The starting design is a 117-residue nanobody (VHH) directed at the pyocin activator protein PrtN from Alteromonadales. It sits with its three binding loops, CDR1 to CDR3, spread over the target's helices and C-terminal stretch. Every structure and outcome described here is computed rather than measured.

Target sequence: MEKSQLDELTNDIERELYSYIGPLLFGKHLYAALGFSSHDAFRQALSRKTIPVEIFTLPNRRGRFALSREVARWLASERLKPKRIKEEIQT

Starting nanobody: EVQLVESGGGLVQPGRSLTLSCAASGYLAYLDAMGWYRQAPGKQRELVAAIDLVETYYADSVKGRFTISRDNAKNSIYLQMNSLRPEDTALYYCAAKRLFSKGLNYWGQGTQVTVSS

Modelled complex:
Amino acid sequence: MEKSQLDELTNDIERELYSYIGPLLFGKHLYAALGFSSHDAFRQALSRKTIPVEIFTLPNRRGRFALSREVARWLASERLKPKRIKEEIQT
Amino acid sequence: EVQLVESGGGLVQPGRSLTLSCAASGYLAYLDAMGWYRQAPGKQRELVAAIDLVETYYADSVKGRFTISRDNAKNSIYLQMNSLRPEDTALYYCAAKRLFSKGLNYWGQGTQVTVSS
């Protein structure tokens, strides 16, 4: 995995998340960005400690949060992993 | 939220070349693989070529003749089609996939390529 390629992609994704959502992800935007189909799937992953970014709470807010920068870094790393592209885009 | 716009189609003679373009716009943070499909009249839609940040794929019928590429700064992919044959005549669609999804999530409207004398 090329470090400068990862950094550049992370910056691009973070800029996108900031412009559409903001500096924090929560609710449906958070678990959708992490690839979960539901809040319950997200909570199960959280309890199993399988979420690769820091998830935190805020004192006067319900729910869970992540920094858009940290999610962007993770999304960038996932896009750069080898995949079987033919299998991925065929239904 | 994601829009794909193809361009570059047209009428060309056999043996000639053509370059298709597909520009993505909108909320692109979760976009991953992109590709080209084609559908000739009376035939099923078929995958022509696909690209993500790591690898490319080509259908056997186009290997050596077609090249897919990506320009990340423009959020665009291209299909360079060389040595065109009448059987390449089809409506060519750009398509894109979200990370972690099954199959393709977004489709363009298509651009027509006609290869004929």
């Amino acid at each position: 995995m090329e470090k400068s390629q990862l950094d550049e992609l992370t910056n691009d994704i973070e800029r996108e998340l900031y412009s559409y959502i903001g500096p924090l992800l929560f609710g449906k935007h958070l678990y959708a960005a992490l690839g979960f189909s539901s809040h319950d799937a997200f909570r199960q992953a959280l309890s199993r400690k399988t979420i690769p970014v820091e998830i935190f709470t805020l004192p006067n807010r319900r729910g869970r949060f992540a920094l858009s920068r940290e999610v962007a870094r993770w999304l960038a790393s996932e896009r750069l992993k080898p995949k079987r592209i033919k299998e991925e885009i065929q239904t | 939220e994601v829009q794909l716009v193809e361009s570059g189609g047209g009428l060309v003679q056999p043996g000639r070349s053509l370059t298709l373009s597909c520009a993505a716009s909108g909320y692109l943070a979760y976009l991953d693989a992109m590709g080209w499909y084609r559908q000739a009249p009376g035939k099923q839609r078929e995958l022509v070529a696909a690209i993500d940040l790591v690898e490319t794929y080509y259908a056997d019928s186009v290997k050596g003749r077609f090249t897919i590429s990506r320009d990340n700064a423009k959020n665009s992919i291209y299909l360079q089609m060389n040595s065109l044959r009448p059987e390449d005549t089809a409506l060519y669609y750009c398509a894109a996939k979200r990370l972690f999804s099954k199959g393709l999530n977004y489709w363009g409207q298509g651009t027509q390529v006609t290869v004929s004398s």

Residues are numbered sequentially along each chain, without an antibody numbering scheme. In CDR1, Tyr27 rests against the target's Leu17, Tyr20 and Ile21, and the binder's Asp32 forms a salt bridge with target Lys83. CDR2 gathers around target Ile85 and reaches Arg79 and Leu80. In CDR3, Lys97 pairs with target Glu88, while the binder's Phe100 lies against the target's Leu34, Gly35, Trp74 and Glu78.

## Round 1: leucine 53 to phenylalanine

With leucine 53 changed to phenylalanine in CDR2, predicted binding is enhanced, and this variant becomes the current lead. The leucine touches target Leu9, Arg79 and Leu80; the ring keeps only Leu9 and Arg79. CDR1 also adjusts: Tyr27 gains packing and a hydrogen bond with target His29, and the binder's Ala29 backbone bonds to target Arg79, while the binder's Gly26 and Leu28 lose backbone hydrogen bonds. The benefit may come from the flat ring lying against arginine or from this wider adjustment.

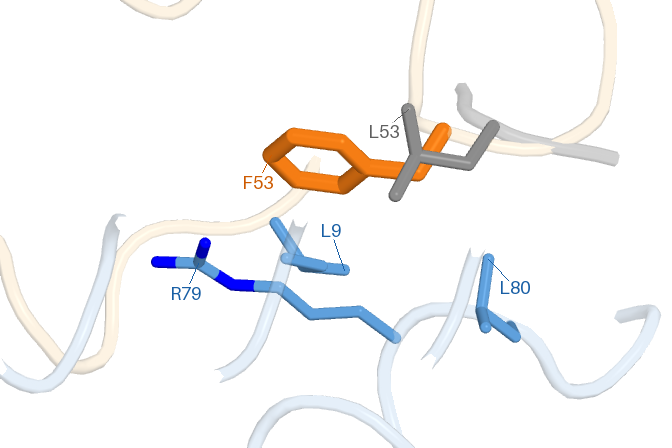
Leucine 53 to phenylalanine, with the old side chain gray, the new one orange, and target Leu9, Arg79 and Leu80 blue. Each close-up shows one of several predicted models, with close polar atoms joined by dashes; some don't hold up in repeat predictions, and the text doesn't count them.

## Round 2: tyrosine 27 to phenylalanine

Modeling suggests that the binder retains its affinity upon mutation of tyrosine 27 to phenylalanine, so the lead stays. This CDR1 residue loses its hydroxyl and its contact with target His29, but keeps Leu17 and Tyr20 and adds Glu16 and Ile21. Its hydrogen bond to the His29 backbone seems dispensable, perhaps because the binder's Gly26 and Leu28 regain theirs.

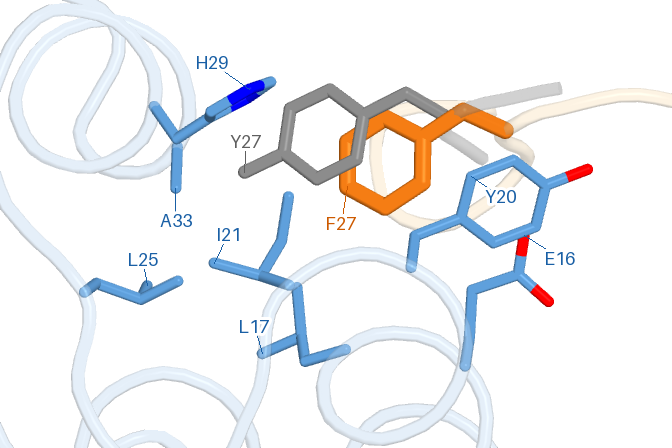
Tyrosine 27 to phenylalanine, with target Glu16, Leu17, Tyr20, Ile21 and His29.

## Round 3: tyrosine 27 to tryptophan

Computed affinity following tyrosine 27 to tryptophan turns out about unchanged, and tyrosine is kept. The larger ring meets the same target residues, Leu17, Tyr20 and His29, and a backbone hydrogen bond to Tyr20 replaces the bond to His29. This patch appears to accept large aromatic rings of different shapes.

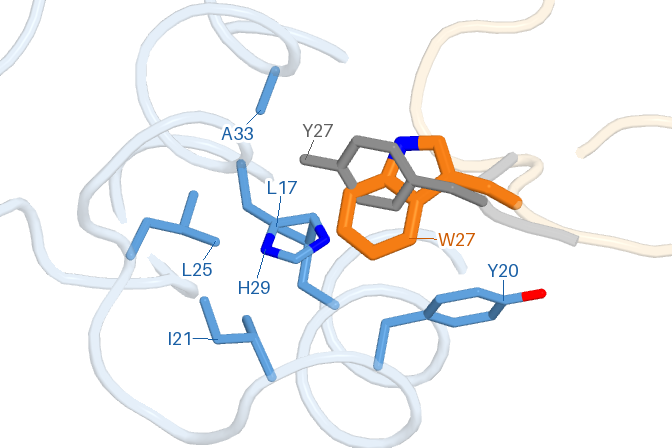
Tyrosine 27 to tryptophan, with target Leu17, Tyr20 and His29.

## Round 4: alanine 50 to tyrosine

Set against alanine 50 to tyrosine, the current lead has a large predicted advantage. The small CDR2 alanine sits against target Ile85, whereas the variant cannot be placed reliably on the target. There is probably too little room for a ring.

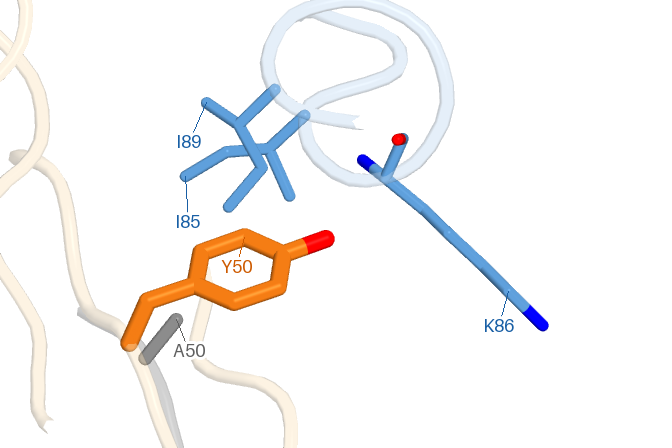
Alanine 50 to tyrosine, with target Ile85, Lys86 and Ile89.

## Round 5: isoleucine 51 to leucine

With isoleucine 51 changed to leucine, binding is expected to be maintained, and the lead stays. Either side chain at this CDR2 position only grazes target Ile85. A salt bridge appears between the binder's Asp52 and target Lys83, without evident benefit.

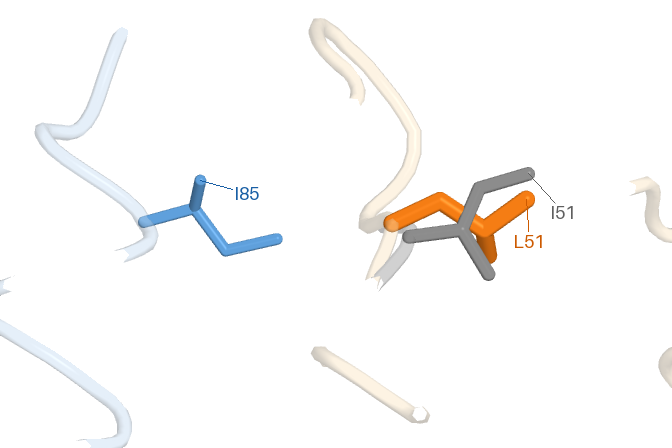
Isoleucine 51 to leucine, with target Ile85.

## Round 6: phenylalanine 53 to glutamate

Modeling suggests that the binder gains affinity upon mutation of phenylalanine 53 to glutamate, which is carried forward. Glutamate preserves the packing against target Leu9 and Arg79 and adds a salt bridge to that arginine. The charge pairing plausibly outweighs the costs: the binder's Ala29 and Leu31 lose their backbone hydrogen bonds to target Arg79, and the binder's positively charged Arg70 now lies near it.

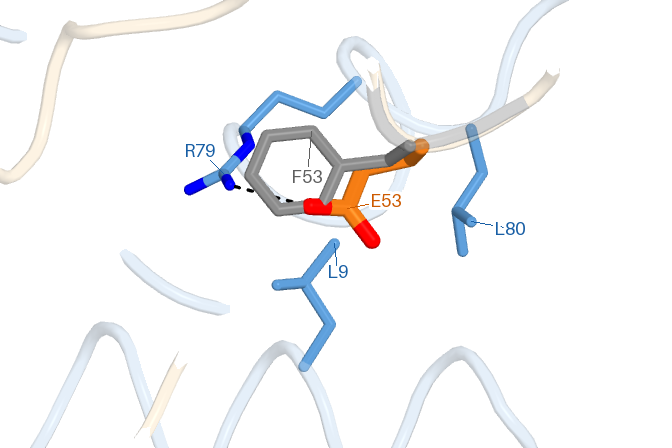
Phenylalanine 53 to glutamate, with target Leu9, Arg79 and Leu80.

## Round 7: valine 54 to tyrosine

Predicted affinity following valine 54 to tyrosine turns out far lower. This CDR2 valine leans on target Leu80, and with tyrosine no dependable binding arrangement emerges. A compact nonpolar side chain probably fits where a long ring cannot.

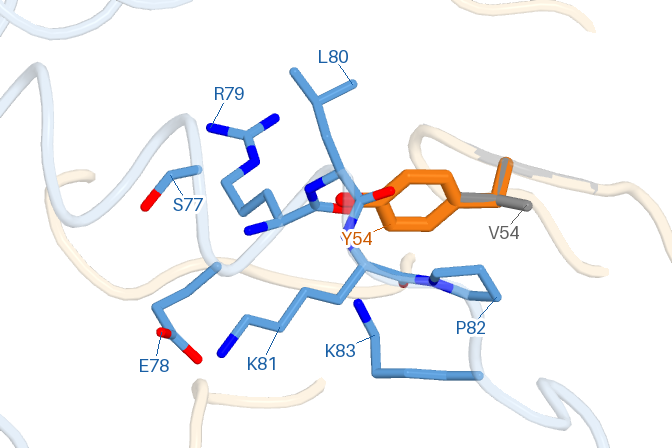
Valine 54 to tyrosine, laid onto the earlier design's pose, with target Arg79, Leu80 and Lys81.

## Round 8: tyrosine 27 to histidine

Between tyrosine 27 to histidine and the current lead, the modeled advantage goes to the lead. Histidine holds on to target Tyr20 but loses Leu17 and His29. Its smaller, more polar ring likely covers this largely nonpolar patch less well.

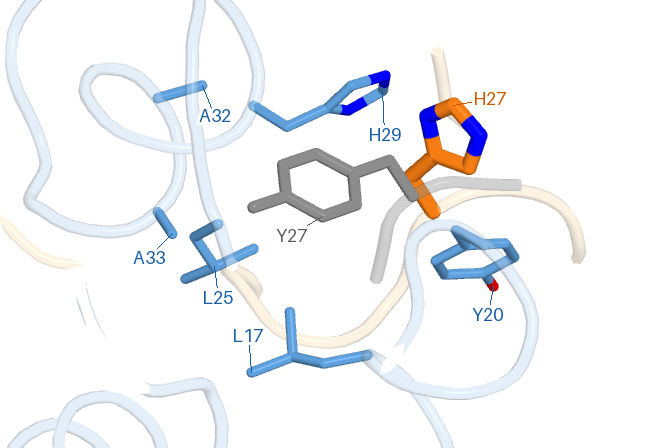
Tyrosine 27 to histidine, with target Leu17, Tyr20 and His29.

## Round 9: glutamate 55 to glycine

With glutamate 55 changed to glycine, predicted binding is sharply reduced. The glutamate both lies against target Ile85 and hydrogen-bonds to its backbone; the variant's placement is uncertain. Removing the side chain probably sacrifices this anchor and may loosen CDR2.

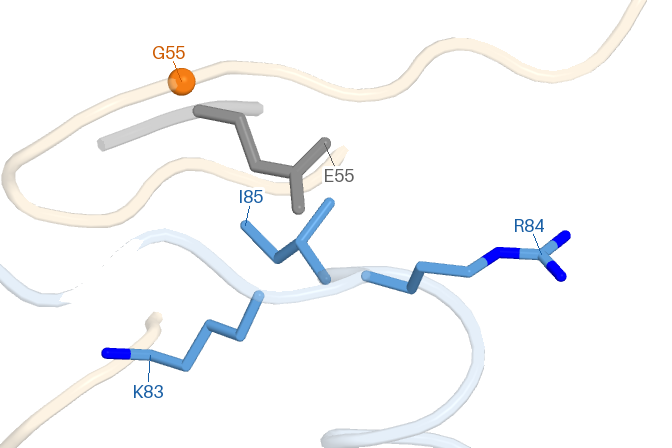
Glutamate 55 to glycine, with target Lys83, Arg84 and Ile85.

## Round 10: glycine 103 to asparagine

Modeling suggests a large loss of affinity upon mutation of glycine 103 to asparagine. In the lead, this CDR3 glycine pairs backbone to backbone with target Glu88. The variant yields no trustworthy complex, possibly because a side chain obstructs that close approach or alters the loop's turn.

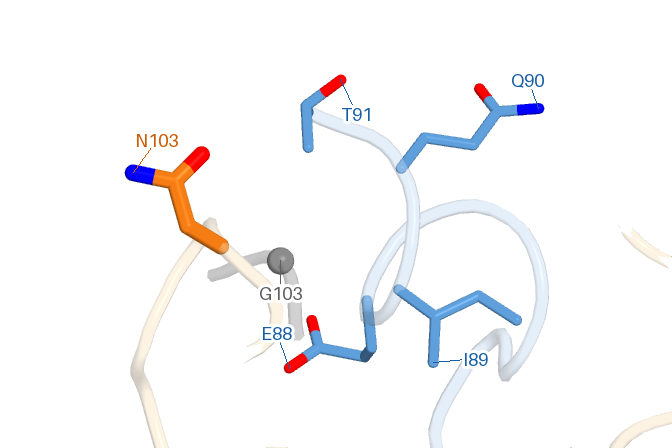
Glycine 103 to asparagine, laid onto the earlier design's pose, with target Glu88, Ile89 and Gln90.

## Round 11: glycine 26 to methionine

Computed affinity following glycine 26 to methionine turns out lower. Methionine packs against target Tyr20, which this CDR1 glycine only brushes, and the binder's Leu28 gains contact with target Asp12 and Ile13. However, the binder's Tyr27 leaves target Leu17 and His29. Added packing apparently fails to repay the disturbance of a well-seated neighbor.

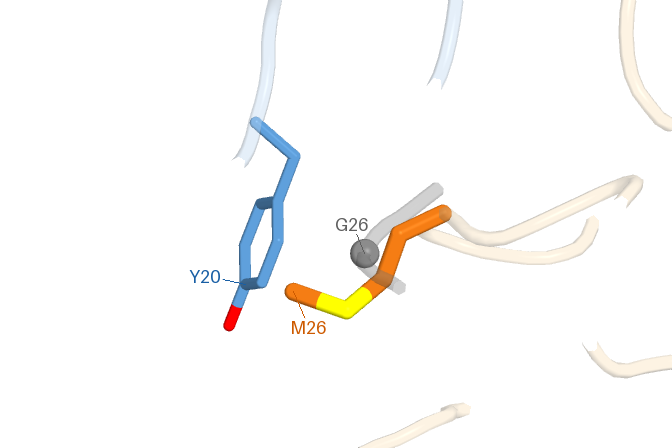
Glycine 26 to methionine, with target Tyr20.

## Round 12: tyrosine 27 to valine

Compared with tyrosine 27 to valine, the current lead comes out ahead in predicted binding. Like histidine, valine keeps target Tyr20 but loses Leu17 and His29. It seems too short to span the patch, and new CDR1 backbone hydrogen bonds to target Glu16 do not appear to compensate.

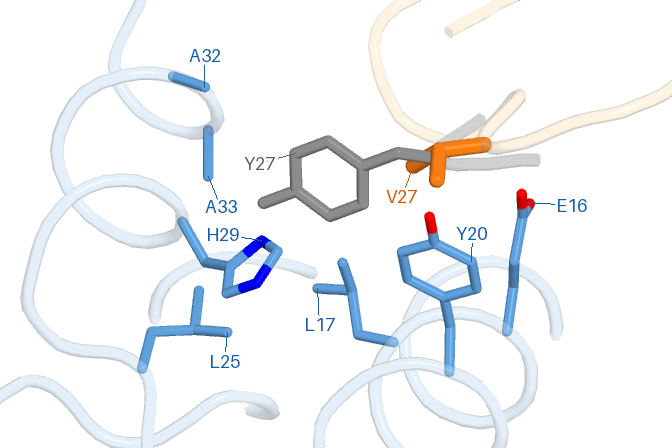
Tyrosine 27 to valine, with target Glu16, Leu17, Tyr20 and His29.

## Round 13: tyrosine 30 to asparagine

With tyrosine 30 changed to asparagine, binding is expected to fall steeply. This CDR1 tyrosine covers target Ala32 and Ala33, while the variant finds no convincing position on the target. A small polar amide is probably a poor partner for those methyl groups.

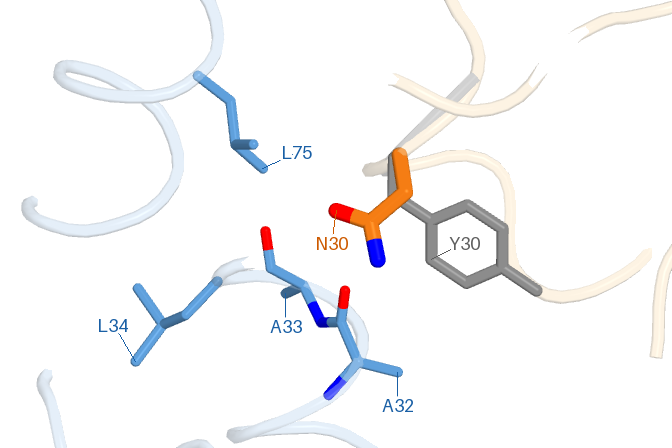
Tyrosine 30 to asparagine, laid onto the earlier design's pose, with target Ala32, Ala33, Leu34 and Leu75.

## Round 14: leucine 31 to phenylalanine

Modeling suggests that the binder loses much of its affinity upon mutation of leucine 31 to phenylalanine. The leucine hardly meets target Arg79, and the variant gains a backbone hydrogen bond to it. Among other shifts, the binder's Tyr27 loses target His29, and framework Asn75 loses its bond to target Glu16. The ring may reshape CDR1, but the contacts do not explain so large a drop.

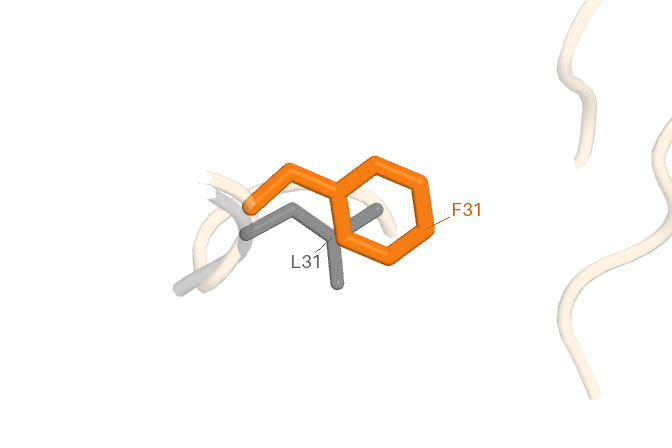
Leucine 31 to phenylalanine, with no target residue close enough to be drawn.

## Round 15: phenylalanine 100 to tyrosine

Predicted affinity following phenylalanine 100 to tyrosine turns out much lower. The CDR3 ring nestles among target Leu34, Gly35, Trp74 and Glu78, and adding a hydroxyl leaves no reliably modeled complex. The site may lack either space or a hydrogen-bonding partner for that group.

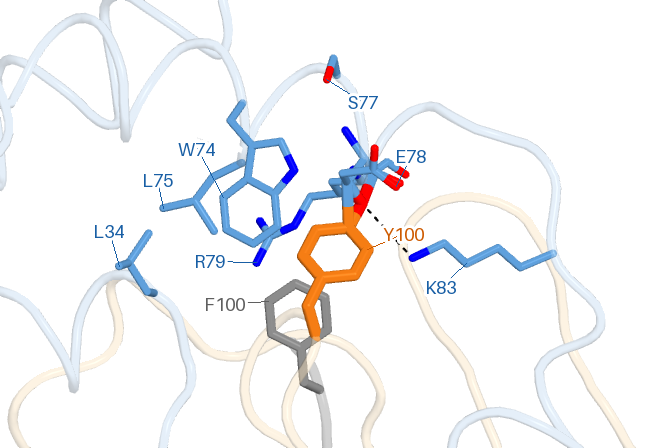
Phenylalanine 100 to tyrosine, with target Leu34, Trp74, Leu75 and Glu78.

## Round 16: tyrosine 30 to isoleucine

Between tyrosine 30 to isoleucine and the current lead, the predicted advantage goes to the variant, which takes over. Isoleucine keeps target Ala33 and gives up Ala32. Meanwhile, the binder's Ala29 and Leu31 recover their backbone hydrogen bonds to target Arg79, and the binder's Phe100 reaches target Leu75. Taken with the asparagine result, this suggests that a smaller side chain lets the loops settle, provided it is nonpolar.

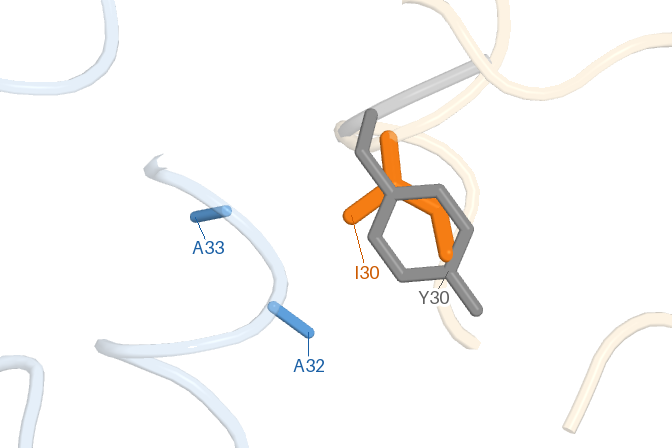
Tyrosine 30 to isoleucine, with target Ala32 and Ala33.

## Round 17: glycine 26 to alanine

With glycine 26 changed to alanine, computed binding is greatly reduced. Alanine rests on target Tyr20, which glycine only skims, and CDR1 gains backbone hydrogen bonds to target Glu16. Farther away, the binder's Phe100 loses target Leu34 and Leu75, and the binder's Tyr57 loses its hydrogen bond to target Lys86. Since methionine also fares poorly, the loop may depend on glycine's backbone freedom.

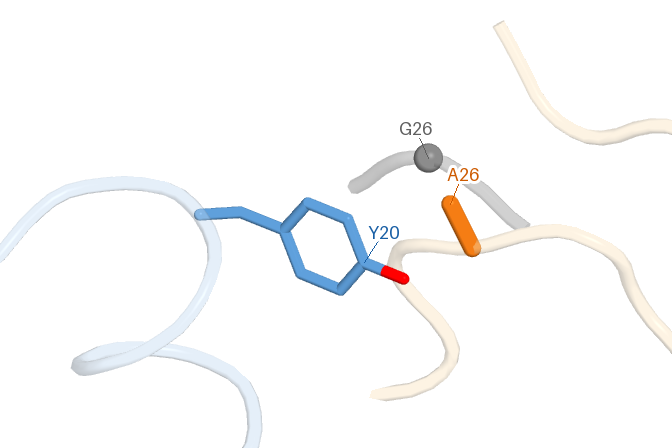
Glycine 26 to alanine, with target Tyr20.

## The resulting design

The best design is the lead from round 16, which differs from the start by leucine 53 to glutamate and tyrosine 30 to isoleucine. Its predicted binding is far better than the starting design's, and its interface is modeled with moderate confidence.

Final nanobody: EVQLVESGGGLVQPGRSLTLSCAASGYLAILDAMGWYRQAPGKQRELVAAIDEVETYYADSVKGRFTISRDNAKNSIYLQMNSLRPEDTALYYCAAKRLFSKGLNYWGQGTQVTVSS

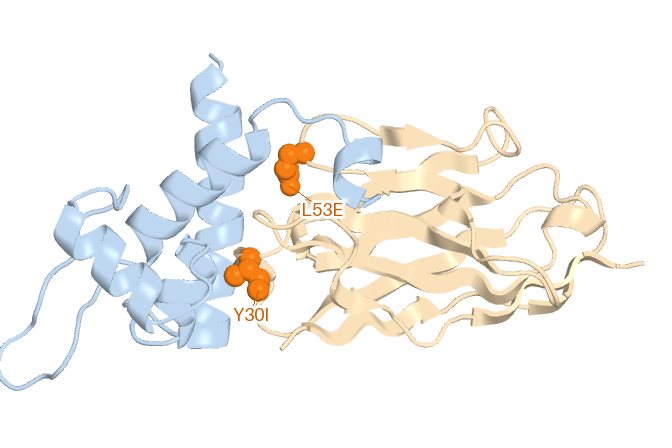
The whole final complex, with the target pale blue, the binder pale orange and the side chains that differ from the start as orange spheres.

## What this target wants from a binder

In CDR1, the predictions favor a large aromatic residue at position 27, spanning target Leu17 and Tyr20: tyrosine, phenylalanine and tryptophan serve about equally. At binder position 30, they prefer nonpolar isoleucine against target Ala33. In CDR2, they favor glutamate at 53 to pair with target Arg79, compact Ala50 and Val54 against target Ile85 and Leu80, and the binder's Glu55 bonded to the backbone of target Ile85. In CDR3, they favor Phe100 beside target Leu34 and Trp74, and the binder's Gly103 alongside target Glu88. The salt bridges from the binder's Asp32 and Lys97 are present in both the starting and final models, though neither position is tested.

The predictions argue against tyrosine at binder positions 50, 54 and 100, phenylalanine at 31, histidine or valine at 27, asparagine at 30 and glycine at 55. They also favor leaving glycines 26 and 103 alone, even where a side chain would add a contact.